The target is the ribonuclease VapC: MIGLDTNVLVRYIMQDEAKQAAKATKLIEGLTAQEPGFITLVSVVELVWVLSSSYDLAREQVVQALDVILRSKQLVVDQAEHVVRALRAYGAGSADFADCLIERTAVAAGCTKTMTFDVGASKTAGMTLIQ

The starting binder is an antibody Fv: VH: EVQLQQSGTVLARPGASVKMSCEASGYINALSVNHWVKQRPGQGLEWIGAINTFVGKASYIQKFKGKAKLTAVTSTTSVYMELSSLTNEDSAVYYCTLSQLLSPFEYWGQGTLVTVSA VL: EIVLTQSPVTLSVTPGDSVSLSCRASRDMDGVDHWFQQTSHESPRLLIKYTSRLLSGIPSRFSGSGSGTDFTLSINSVETEDFGMYFCQQGLIQLSTFGGGTKLEIK

The site is mostly helical. VH covers a hydrophobic patch that includes target Tyr12, Ile13, Val68 and Leu75, while VL meets a more polar stretch around Lys26 and Glu29. Binder residues always carry a VH or VL label here, and numbering is sequential along each chain. Every structure and change in binding below is a computed prediction, not a measurement.

## Variant 1: VL R53S and L92I

VL Arg53 lies against Gly30 and hydrogen bonds to its backbone, while VL Leu92 has no stable contact. This variant is predicted to be a much weaker binder than the start, which remains the working design.

VL Ile92 reaches Ala22, but VL Ser53 holds nothing, and contacts with Met14 and Lys26 disappear elsewhere. Together, those losses may outweigh the gain.

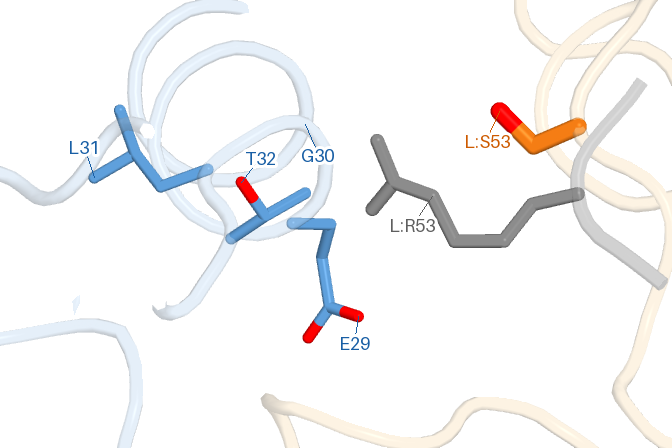
VL R53S near Glu29 and Gly30, with the old side chain gray, the new one orange and the target blue. These views use one predicted model apiece and draw its polar contacts as dashes; only those that persist from model to model count as bonds in the text.

## Variant 2: VH L101D, VL Y50H

VH Leu101 rests on Tyr12, and VL Tyr50 on Glu29. The sequence containing both mutations is expected to bind more loosely.

VL His50 adds a hydrogen bond to the Glu29 backbone, but VH Asp101 lets go of Tyr12, and two other hydrogen bonds vanish. A charge beside the hydrophobic patch is probably costly.

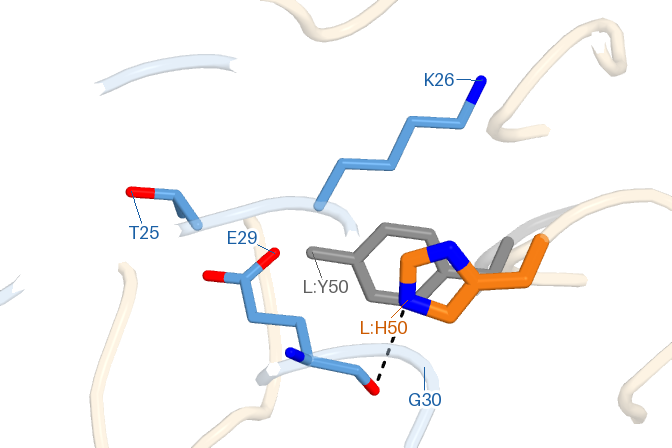
VL Y50H beside target Lys26 and Glu29.

## Variant 3: VH N29T, L101I and S103V, VL Y50A

VH Asn29 touches Val68 and VH Leu101 touches Tyr12. VL Tyr50 leans on Glu29, which VH Ser103 only grazes. With these mutations, the modelled binder binds far less avidly.

VH Thr29 and VH Ile101 preserve their contacts, but VL Ala50 hardly reaches Glu29. Losing the aromatic ring is one plausible cause.

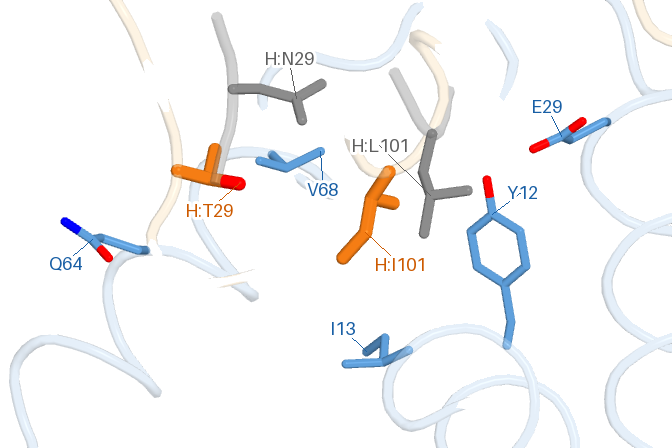
VH L101I and N29T near target Tyr12 and Val68.

## Variant 4: VH F54M, VL R53I

VH Phe54 nestles among Ile13, Leu57, Gln61 and Ala65, and VL Arg53 holds Gly30. The variant is a much weaker predicted binder than the working design.

No reliable pose emerges, so the new contacts are unknown. Flexible methionine may be a poor substitute for a flat ring.

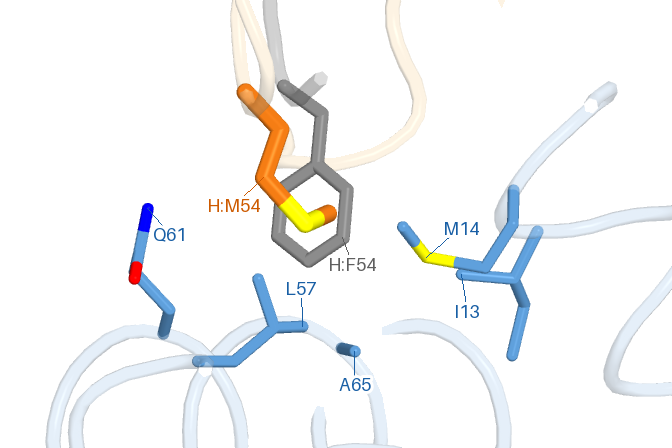
VH F54M with target Ile13, Leu57, Gln61 and Ala65.

## Variant 5: VH N29K, VL L92F

VH Asn29 sits against Val68, whereas VL Leu92 has no lasting partner. The sequence containing this pair is computed to bind far more loosely.

Its placement is too uncertain for contacts to explain why, though either larger side chain could crowd the interface.

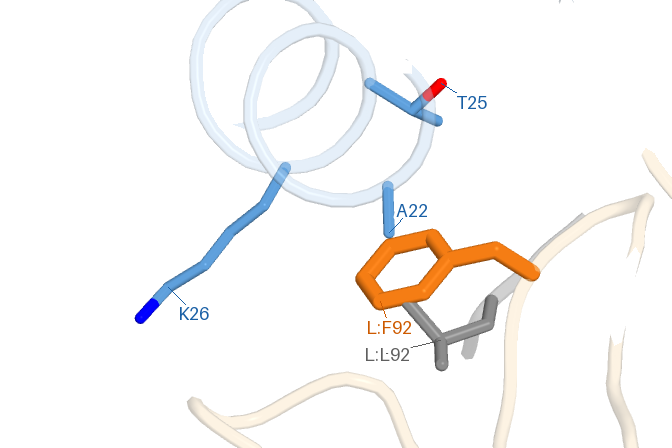
VL L92F near target Ala22, Thr25 and Lys26.

## Variant 6: VH K57N and L102V, VL G31M and R53L

VH Leu102 contacts Tyr12, Val68, Ile69, Ser72, Gln74 and Leu75, with backbone hydrogen bonds to Tyr12 and Glu29. VH Lys57 brushes Asp16, VL Gly31 brushes Lys26, and VL Arg53 holds Gly30. With these mutations, the binder is predicted to bind much as before, and the working design stays unchanged.

VH Val102 touches fewer residues but keeps both backbone bonds, which may cushion the change. VL Leu53 loses Gly30, suggesting that this contact is dispensable.

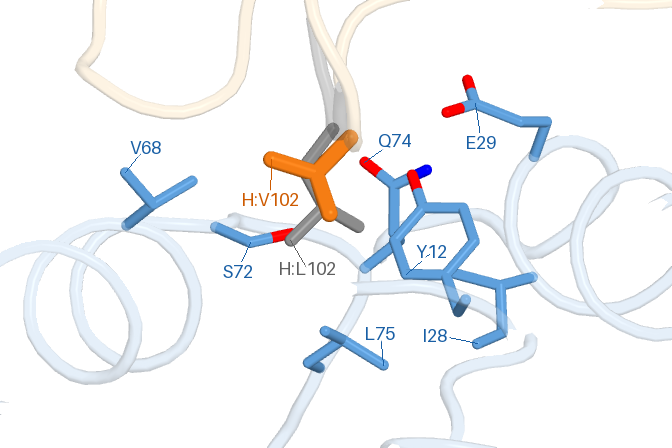
VH L102V among target Tyr12, Glu29 and Ser72.

## Variant 7: VH L31Y and F54L

VH Leu31 bridges Ile13 and Val68, and VH Phe54 covers the neighboring surface out to Leu57. This variant is modelled as a much weaker binder.

There is no trustworthy pose to inspect. Tyrosine may fit the first spot poorly, or leucine may underfill the second.

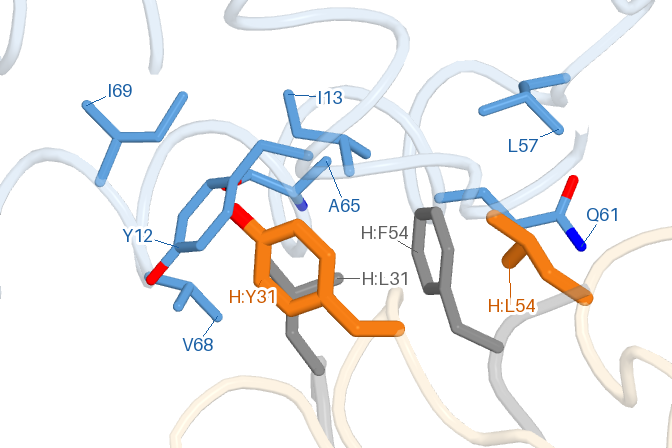
VH F54L and L31Y with target Ile13, Leu57 and Val68.

## Variant 8: VH Y27W and L31F

VH Tyr27 just reaches Arg71, while VH Leu31 lies on Ile13 and Val68. The sequence containing these aromatics is expected to bind far more loosely.

Again the complex is unresolved. Both mutations add bulk to CDR-H1, which may have little room for it.

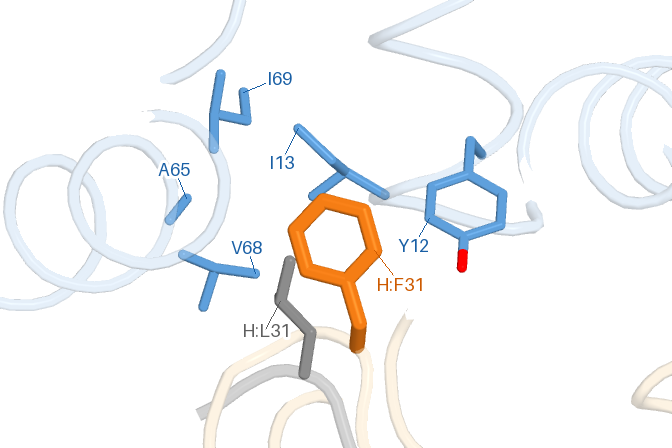
VH L31F near target Ile13 and Val68.

## Variant 9: VH N29S, L31I, V55P and L102V

VH Asn29, VH Leu31 and VH Leu102 all meet Val68, and VH Val55 meets Met14. With all four replaced, the binder is predicted to bind much less avidly.

No dependable structure results. VH L102V is tolerated in variant 6, so suspicion leans toward the others, perhaps proline reshaping CDR-H2 or isoleucine branching too near the backbone.

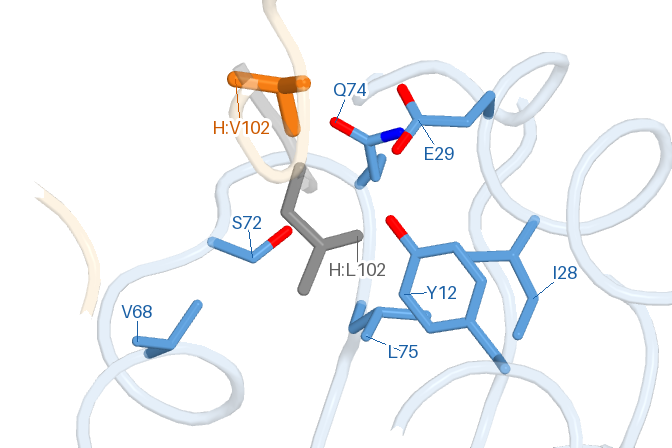
VH L102V, laid onto the earlier design's pose, near target Tyr12 and Ser72.

## Variant 10: VH L101G, VL M29V, R53E and Q94L

VH Leu101 touches Tyr12, VL Arg53 and VL Gln94 bond to the backbones of Gly30 and Gln15 respectively, and VL Met29 has no regular contact. By prediction, this variant is probably a weaker binder.

The pose shifts, both bonds disappear, and VH Gly101 only skims Gln15. Glycine may loosen CDR-H3, and VL Glu53 could repel Glu29.

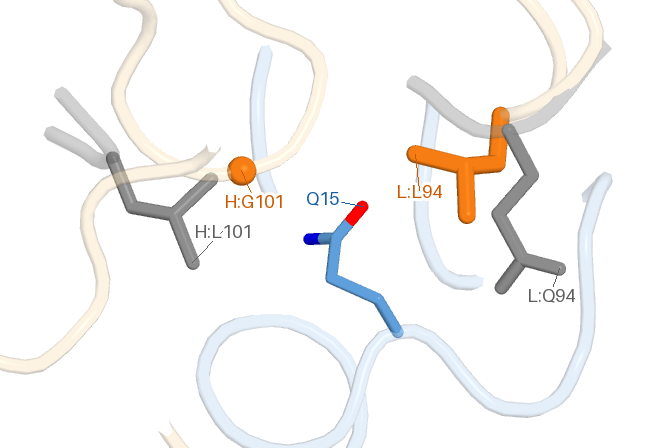
VH L101G and VL Q94L near target Gln15, with the old binder laid onto the new pose.

## Variant 11: VH L102F, VL V32F

VH Leu102 occupies the hollow lined by Tyr12, Ser72 and Leu75, while VL Val32 makes no consistent contact. The sequence containing both phenylalanines is computed to bind more tightly and becomes the working design.

VH Phe102 now presses on Ile28 and Glu29, giving up Tyr12, Val68 and Ile69. VL Phe32 reaches Thr25 and Lys26. Either ring could help by burying more surface.

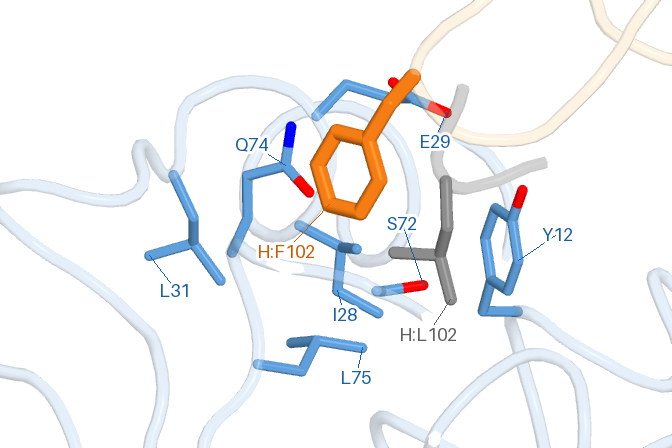
VH L102F among target Ile28, Glu29, Gln74 and Leu75.

## Variant 12: VH Y27F and F102Y

VH Tyr27 now rests on Arg71, and VH Phe102 sits between Ile28 and Leu75. With these swaps, the binder is expected to bind far less avidly, so neither is kept.

The pose moves, and VH Tyr102 leaves the hollow for Gln15. Its hydroxyl is probably hard to bury there, although VH Phe27 also slips away from Arg71.

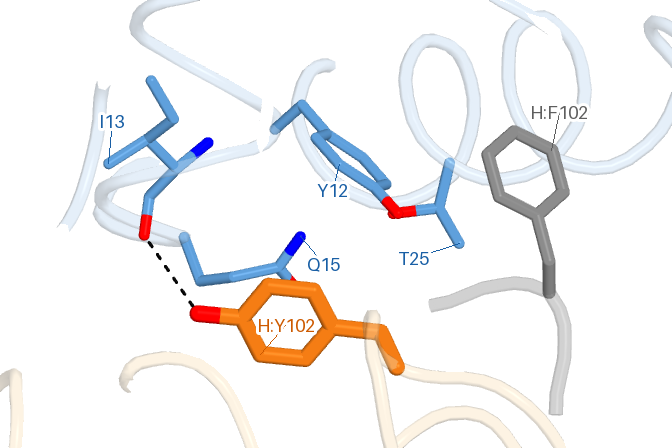
VH F102Y near target Tyr12 and Gln15, with the old binder laid onto the new pose.

## Variant 13: VL T51A

VL Thr51, in CDR-L2, has no sustained contact with VapC. The T51A variant is a stronger predicted binder than the working design and replaces it.

VL Ala51 has no such contact either, so the effect is presumably indirect. A smaller side chain may let nearby CDR-L1 resettle: VL Asp30 gains a salt bridge to Lys26, and VL Phe32 trades Thr25 for Glu29 and Gly30.

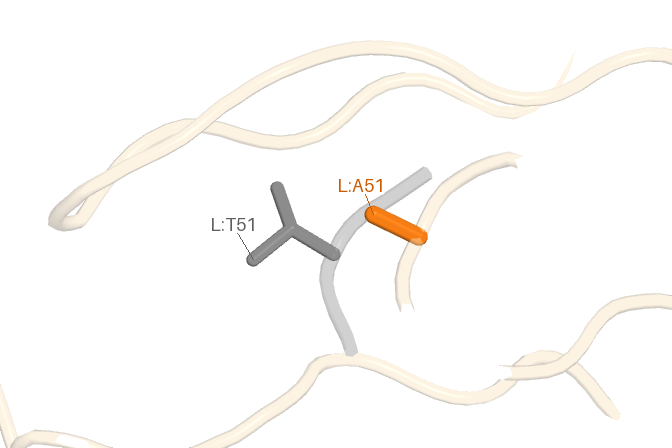
VL T51A, with no target residue close enough to draw.

## Variant 14: VH V33I, L101A and S103D, VL I93E

VH Leu101 now touches Tyr12, Ile28, Glu29 and Val68, and VL Ile93 touches Tyr12 and Glu29. VH Val33 and VH Ser103 lack steady partners. The sequence containing these mutations is modelled to bind more tightly, and all are kept.

In a shifted pose, VL Glu93 forms a salt bridge with Lys19, VH Ile33 reaches Gln15, and VH Ala101 retains Tyr12. VH Asp103 only brushes Glu29. The charge pair and new hydrogen bonds to Met14 and Gln61 may all contribute, but no mutation is tested alone.

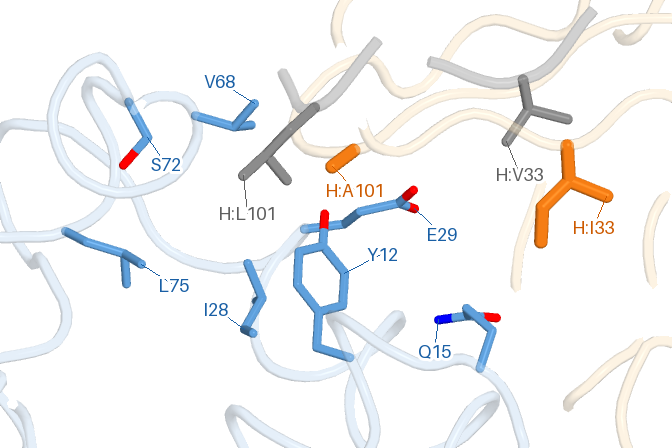
VH L101A and V33I near target Tyr12 and Gln15.

## What VapC wants from a binder

The best design combines variants 11, 13 and 14 and is predicted to bind far better than the start: VH: EVQLQQSGTVLARPGASVKMSCEASGYINALSINHWVKQRPGQGLEWIGAINTFVGKASYIQKFKGKAKLTAVTSTTSVYMELSSLTNEDSAVYYCTLSQAFDPFEYWGQGTLVTVSA VL: EIVLTQSPVTLSVTPGDSVSLSCRASRDMDGFDHWFQQTSHESPRLLIKYASRLLSGIPSRFSGSGSGTDFTLSINSVETEDFGMYFCQQGLEQLSTFGGGTKLEIK

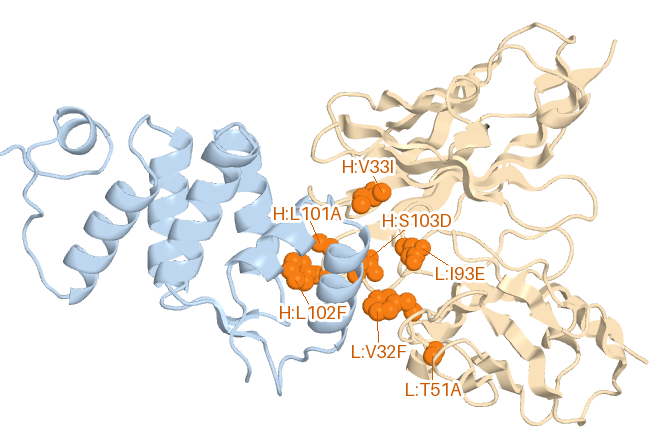
The final complex, with VapC pale blue, the binder pale orange and side chains changed from the start as orange spheres.

The predictions favor a hydrophobic core supplied by VH. VH Phe102 fills the hollow formed by Tyr12, Ile28, Val68, Ile69 and Leu75, leaving alanine sufficient at VH 101. VH Leu31 spans Ile13, Ala65 and Val68, and VH Phe54 covers Leu57 and Gln61.

Around that core, they favor complementary charges: in the final model, VL Glu93 pairs with Lys19, VL Asp30 with Lys23, and VL Lys49 with Glu29. The rings of VL Phe32 and VL Tyr50 lie against Lys26, and alanine is preferred to threonine at VL 51.

The changes to avoid appear to be tyrosine at VH 102, aspartate at VH 101, and replacements of VH Leu31, VH Phe54 or VL Tyr50. Each comes bundled with other mutations, so these warnings remain inferences.